# Editing a nanobody against BPUM_2377

Our target is the UPF0473 protein BPUM_2377 from Bacillus pumilus.

Target sequence: MEHGEKQITIVDDNGNEQLCEVLFTFESDHFNKSYVLYYPISEQDNEEIEIHASSFTPNENGEDGELEPIETDEEWDMIEETLNTFLDQEEEDEE

Starting nanobody: EVQLVESGGGLVQPGGSLTLSCAASGFISRFLSVAWYRQAPGKKRELVAGIIKGRGPTYMDSVKGRFTISRDNAKNSVYLQMNSLRAEDTAVYYCAAAEIRGFTLTNYWGQGTLVTVSS

This is the structural model for those sequences.
Amino acid sequence: MEHGEKQITIVDDNGNEQLCEVLFTFESDHFNKSYVLYYPISEQDNEEIEIHASSFTPNENGEDGELEPIETDEEWDMIEETLNTFLDQEEEDEE
Amino acid sequence: EVQLVESGGGLVQPGGSLTLSCAASGFISRFLSVAWYRQAPGKKRELVAGIIKGRGPTYMDSVKGRFTISRDNAKNSVYLQMNSLRAEDTAVYYCAAAEIRGFTLTNYWGQGTLVTVSS
Repeated sequence: MEHGEKQITIVDDNGNEQLCEVLFTFESDHFNKSYVLYYPISEQDNEEIEIHASSFTPNENGEDGELEPIETDEEWDMIEETLNTFLDQEEEDEE
Repeated sequence: EVQLVESGGGLVQPGGSLTLSCAASGFISRFLSVAWYRQAPGKKRELVAGIIKGRGPTYMDSVKGRFTISRDNAKNSVYLQMNSLRAEDTAVYYCAAAEIRGFTLTNYWGQGTLVTVSS
């Protein structure tokens, strides 16, 4: 069942495909790009896992374009700020 | 470092109810996710229910409608309400949480609490 989960395939520098869990995506009007934060499924059982980020531009069909590396410190600062805002959201408390 | 401590396990009759609790030493409002897993003898650990920040609760198919995961930020605790219990729900139940600091995600696990459903 795929409900409530999103996964993407990332090709590393060696050409190997890795299936990754998506934390979330967001759009930036300032940079005119979309961003995705993710981690490899193969690492999900590790005690510590590094969170990765990439940019993309959805194509005309609404499908995600190719993922591109983050090239500027300004983008990394914005990504970190967005991640912190995401983590600081109040969750709905249900009993 | 976050510590998770489960409680509330025990012996219960089929059709009965049980509430599991998980006390955390960190602030659960900051966690990316909290979840309950279970492991029966000779089987792999499986996700029972989880809450991921920004999303509603999720459940494995066999427990939907019977189990409810919740959290209480003021008490820094996570709960699993288990109703209409069946023999197949017998397992050790583990509380798990994921915390992100910077760009590092850290997984924490409790020690487990045993639930036995038997006549």

All structures and binding effects here are computed predictions, not laboratory measurements.

## Round 1: S29K, I100D, F103D

We begin with S29K in CDR1 and I100D and F103D in CDR3, and the design ranks far worse. Originally, the binder's I100 contacts target I51 and L87, while its F103 nestles among target I51, W76, I79, E80 and L83. The edited nanobody cannot be placed reliably, plausibly because charged aspartates suit this largely hydrophobic surface poorly. The starting design remains the current lead.

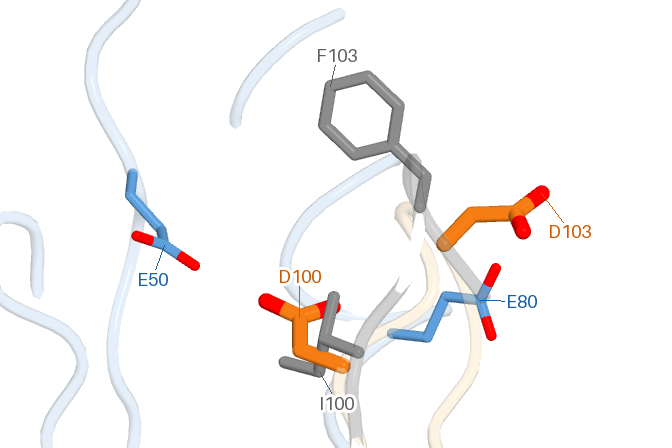
F103D and I100D near target E50 and E80, with the old binder overlaid on the new pose, old side chains gray, new ones orange and target residues blue. These views use one predicted model apiece and draw its polar contacts as dashes; the discussion ignores those that don't recur across predictions.

## Round 2: L32Y, K53I

L32Y in CDR1 and K53I in CDR2 are predicted to be neutral together. Tyrosine keeps leucine's contacts with target L23 and F86. The pose shifts, and isoleucine stays against target F86 and L87 but loses lysine's hydrogen bonds to the target backbone, suggesting those are dispensable. We keep neither edit.

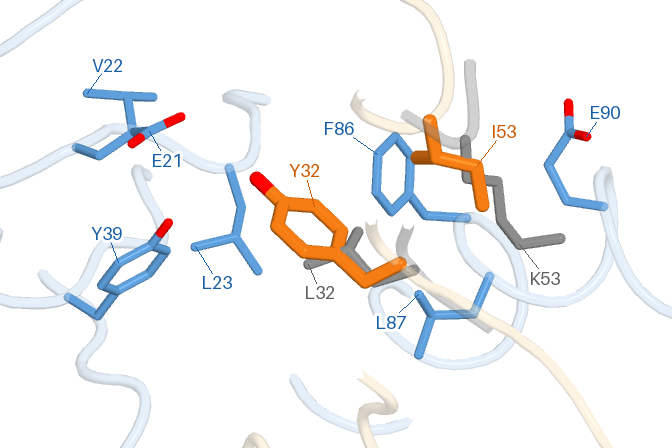
K53I and L32Y with target L23, F86, L87 and E90.

## Round 3: S29G, R30G, L105M

With S29G, R30G and L105M, we get a probable predicted loss, so the current lead stands. In CDR3, methionine preserves leucine's contacts with target Y39, I49 and I51. In CDR1, R30G removes a salt bridge to target D88, and two glycines may loosen the loop, though we cannot separate these effects.

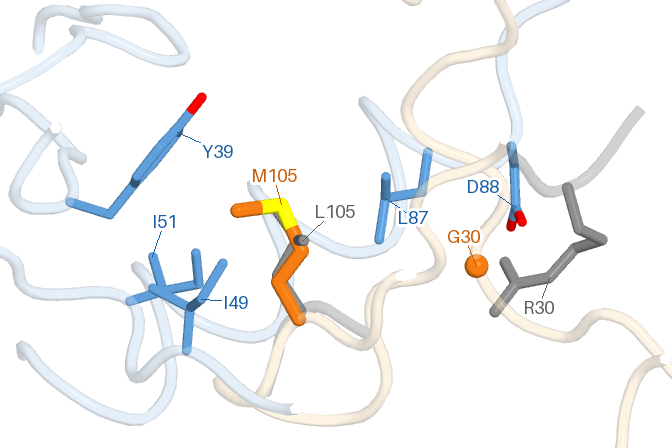
L105M and R30G with target Y39, I49, I51, L87 and D88.

## Round 4: K53R, R55V

The CDR2 pair K53R and R55V ranks about the same and is set aside. Binder position 53 trades target F86 and L87 for a salt bridge to E91. Valine gives up arginine's hydrogen bonds to the backbone of target V22 and L23 and meets E5 instead. Gains and losses may cancel.

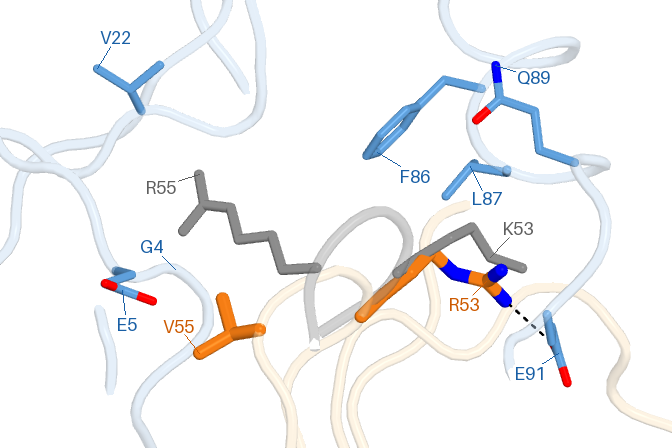
K53R and R55V with target E5, V22, F86, L87 and E91.

## Round 5: R30P, K53I, T104I

Combining R30P, K53I and T104I leaves predicted affinity essentially unchanged, and the current lead stays. Proline exchanges the salt bridge to target D88 for contact with L87. The binder's I53 rests against target F86 and L87, and its I104, in CDR3, reaches target E50 as well as E48.

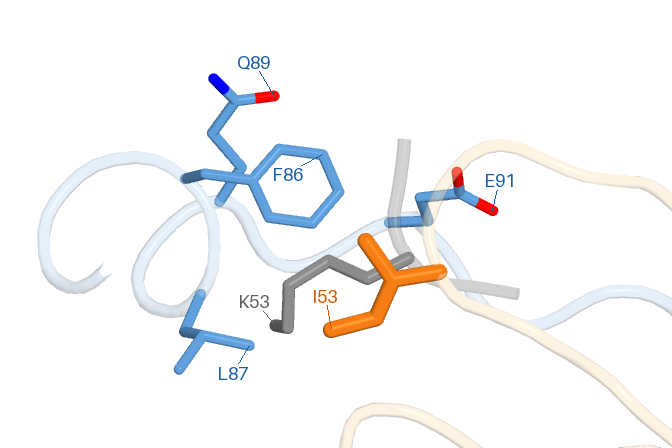
K53I beside target F86, L87, Q89 and E91.

## Round 6: R101E, T104I

R101E and T104I, both in CDR3, make little difference to the ranking and are dropped. Binder position 101 has no lasting target contact with either side chain, which may be why reversing its charge is tolerated. Isoleucine simply takes over threonine's contact with target E48.

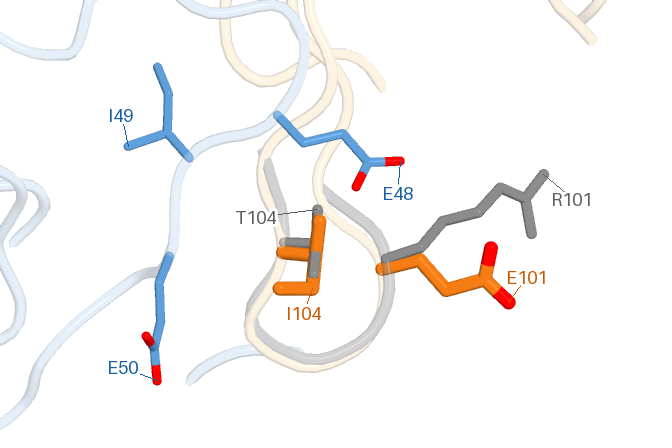
T104I and R101E with target E48, I49 and E50.

## Round 7: L32D, R101T, T104I, L105M

Together, L32D, R101T, T104I and L105M are expected to reduce affinity, so we discard them. The pose moves: binder position 32 leaves target L23 and F86 for L87, and the binder's K53 loses target F86 and L87. A charge beside this nonpolar patch is a reasonable suspect, although it is not tested alone.

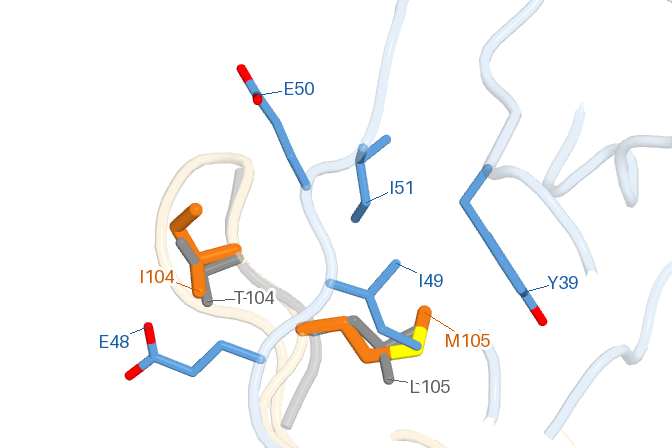
L105M and T104I with target Y39, E48, I49, E50 and I51.

## Round 8: G102M, F103P, T104M, N107Q

Four CDR3 edits, G102M, F103P, T104M and N107Q, rank level with the current lead, which stays. Proline loses phenylalanine's side-chain contacts but retains the backbone hydrogen bond to target I51. In a shifted pose, the binder's M102 reaches target L37, I51, E80 and L83, where glycine only grazed L83. One hydrophobic side chain may be standing in for its neighbor.

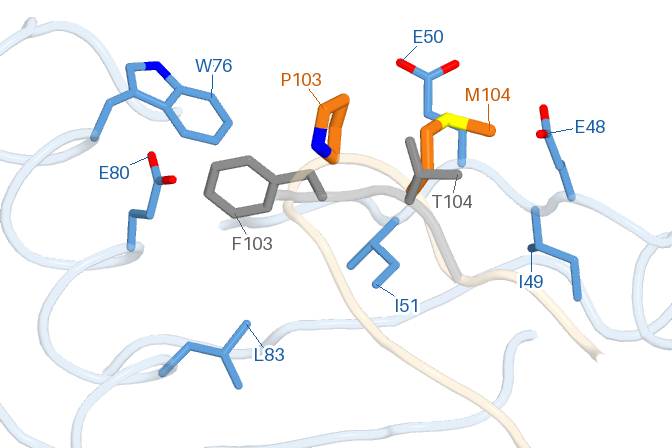
F103P and T104M with target E48, E50, I51, W76 and L83.

## Round 9: L32Y, P57I, T58E

L32Y, P57I and T58E bring a predicted gain, and all three enter the current lead. Tyrosine, like leucine, lies against target L23 and F86. CDR2 positions 57 and 58 make no persistent contact before or after, but the nearby binder R55 gains a salt bridge to target E21 and contact with K6. Since L32Y was part of a neutral pair earlier, an indirect CDR2 effect is plausible.

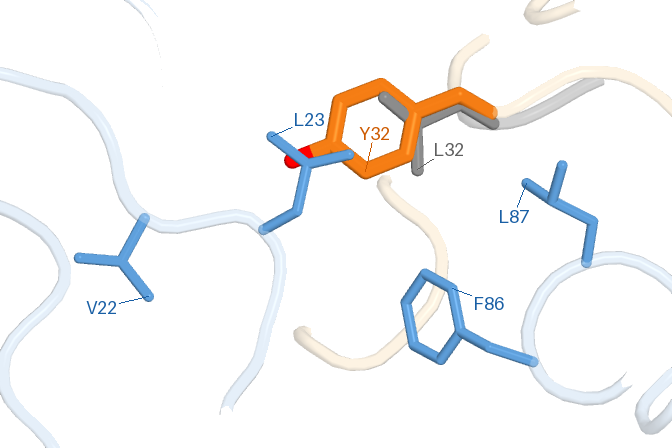
L32Y beside target V22, L23, F86 and L87.

## Round 10: R30P, R101I, T104I

On this new background, R30P, R101I and T104I are neither favored nor disfavored, and none is kept. Proline meets target E91, whereas arginine had no stable partner, and binder position 101 stays free. The binder's I104 adds target E50, but its Y32 loses target F86.

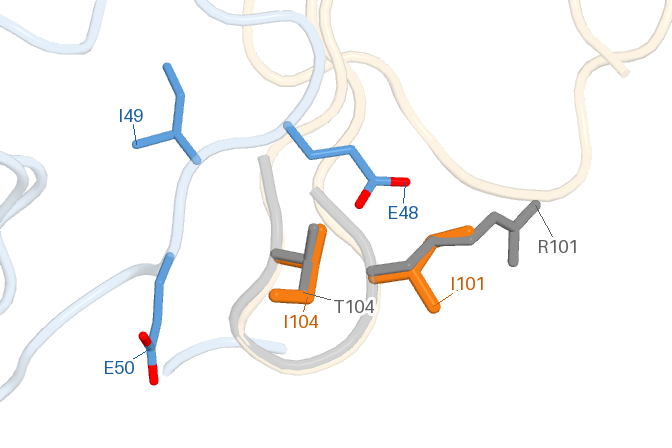
T104I and R101I with target E48, I49 and E50.

## Round 11: S29K, Y32K, R55N

For S29K, Y32K and R55N, the prediction is neutral, leaving the current lead in place. As the pose shifts, the binder's K32 loses target F86, keeps L23, and finds polar partners in E2 and Y39, which may accommodate its charge. Asparagine replaces the salt bridge to target E21 with a hydrogen bond to E5. Binder position 29 remains peripheral.

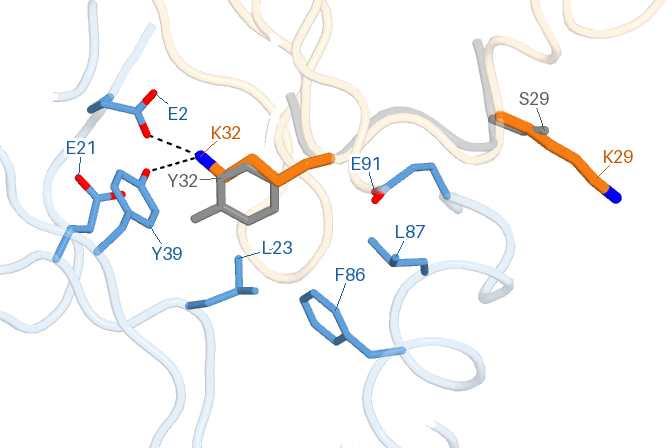
Y32K and S29K with target E2, L23, Y39, F86 and L87.

## Round 12: Y32L, K53R, G54Y, F103L

The set Y32L, K53R, G54Y and F103L is disfavored by the calculation and dropped. In an altered pose, the binder's smaller L103 no longer reaches target I79 or L83, and binder positions 32 and 53 both lose target F86. This thinner hydrophobic contact may outweigh the new tyrosine's hydrogen bonds to target E21 and Y39.

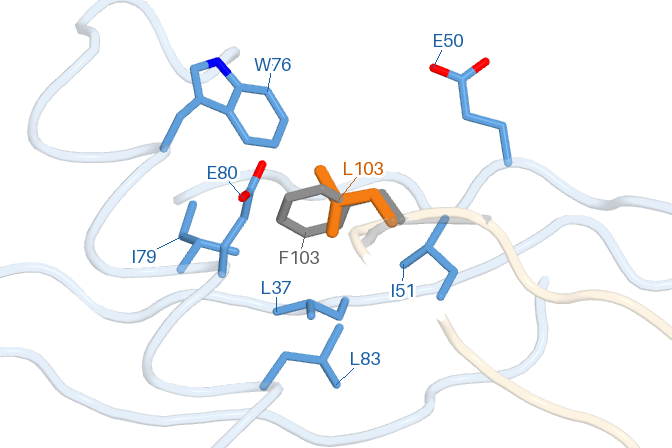
F103L among target I51, W76, I79, E80 and L83.

## Round 13: R30P, I52T, K53I, L105M

R30P, I52T, K53I and L105M rank slightly better, and this design becomes the current lead. The binder's I53 loses a hydrogen bond but lies along target F86, L87 and Q89, and its M105 keeps leucine's partners. Binder positions 30 and 52 make no sustained contact. Elsewhere, the binder's framework R71 regains a salt bridge to target E91. No single edit can take the credit.

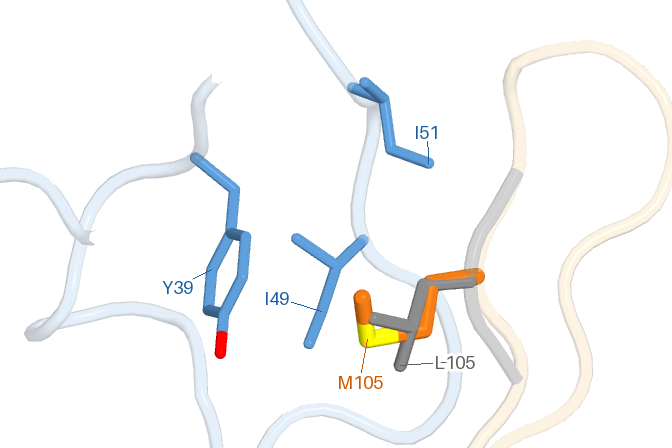
L105M beside target Y39, I49 and I51.

## Round 14: F31L, T104I

F31L and T104I yield no appreciable predicted change, so we keep neither. CDR1 position 31 does not engage the target with either side chain. Isoleucine again extends from target E48 to E50, a contact that seems to add little.

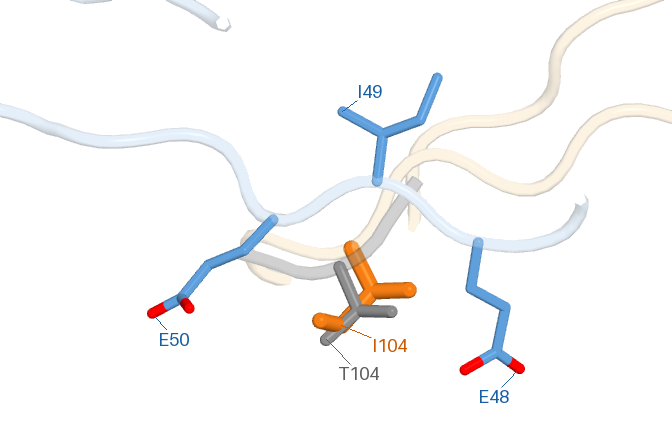
T104I beside target E48, I49 and E50.

## Round 15: I51D, R55Y, G102I, T104N

The binder edits I51D, R55Y, G102I and T104N are predicted to be deleterious and are discarded. Tyrosine forfeits the salt bridge to target E21, asparagine only brushes target E48, and isoleucine adds no contact over glycine. The binder's own position 51, in CDR2, has no regular target partner, so aspartate there might instead disturb the loop.

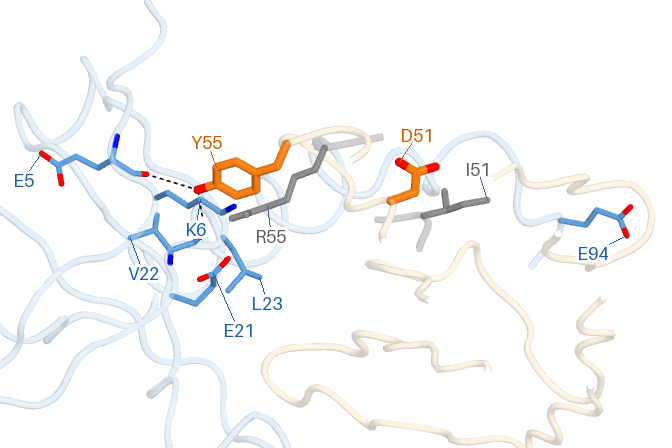
Binder edits R55Y and I51D with target E5, K6, E21, V22 and L23.

## Round 16: I53Y, G102Y, T104K

I53Y, G102Y and T104K produce a large predicted loss, and the current lead holds. Yet the binder's Y53 adds hydrogen bonds to target F86 and Q89, and its K104 forms a salt bridge with target E48. Its Y102 hardly engages, while its I100 loses target I51. Bulky rings may disturb the fit, but the contacts do not explain so large a drop.

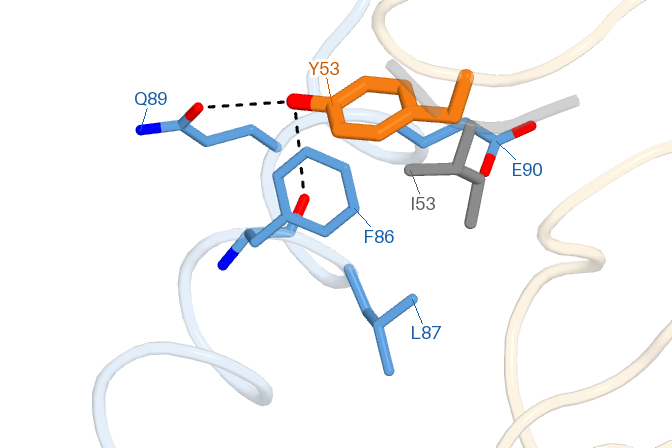
I53Y beside target F86, L87, Q89 and E90.

## Round 17: G56P, R101I

G56P in CDR2 and R101I in CDR3 are expected to enhance affinity slightly, and both are carried forward. Neither position holds a target contact before or after, so contacts offer no explanation. Proline might stiffen CDR2 in a useful shape.

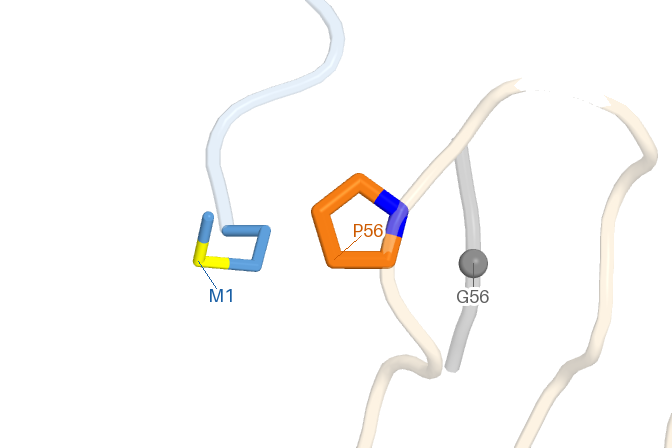
G56P with target M1, the old binder overlaid on the new pose.

## What this target wants from a binder

The best design carries R30P, L32Y, I52T, K53I, G56P, P57I, T58E, R101I and L105M. It ranks far better than the start, with a confidently predicted interface.

Final sequence: EVQLVESGGGLVQPGGSLTLSCAASGFISPFYSVAWYRQAPGKKRELVAGITIGRPIEYMDSVKGRFTISRDNAKNSVYLQMNSLRAEDTAVYYCAAAEIIGFTMTNYWGQGTLVTVSS

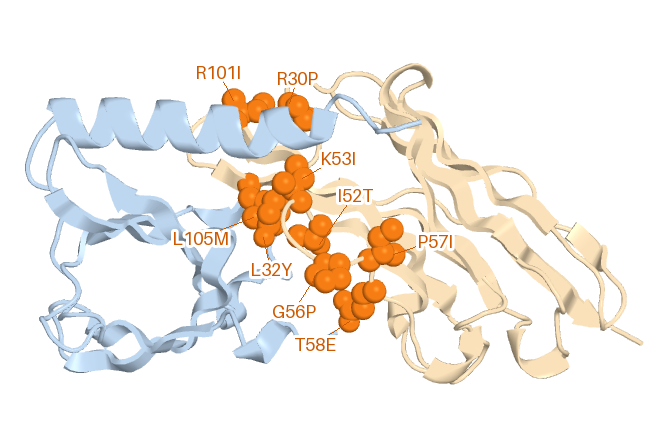
The final complex, with the target pale blue, the binder pale orange and side chains that differ from the start as orange spheres.

The predictions favor a hydrophobic CDR3: I100 against target I51 and L87, F103 among target I51, W76, I79 and L83, and methionine or leucine at 105 against target Y39, I49 and I51. Backbone hydrogen bonds join binder positions 103, 105 and 107 to target I51, I49 and E47, respectively.

Alongside, they favor covering target L23, F86 and L87 with the binder's Y32 and I53, and pairing its R55 with target E21, though alternatives at these positions can be neutral. Binder position 101 tolerates varied side chains, and isoleucine at 104 shows no clear benefit.

Because edits always come in groups, the warnings are inferences. The predictions argue against aspartate at binder positions 32, 51, 100 and 103, against shrinking F103 without a compensating neighbor, and against combining tyrosines at 53 and 102 with lysine at 104. Even on this acidic target, they favor preserving the hydrophobic fit over simply adding salt bridges.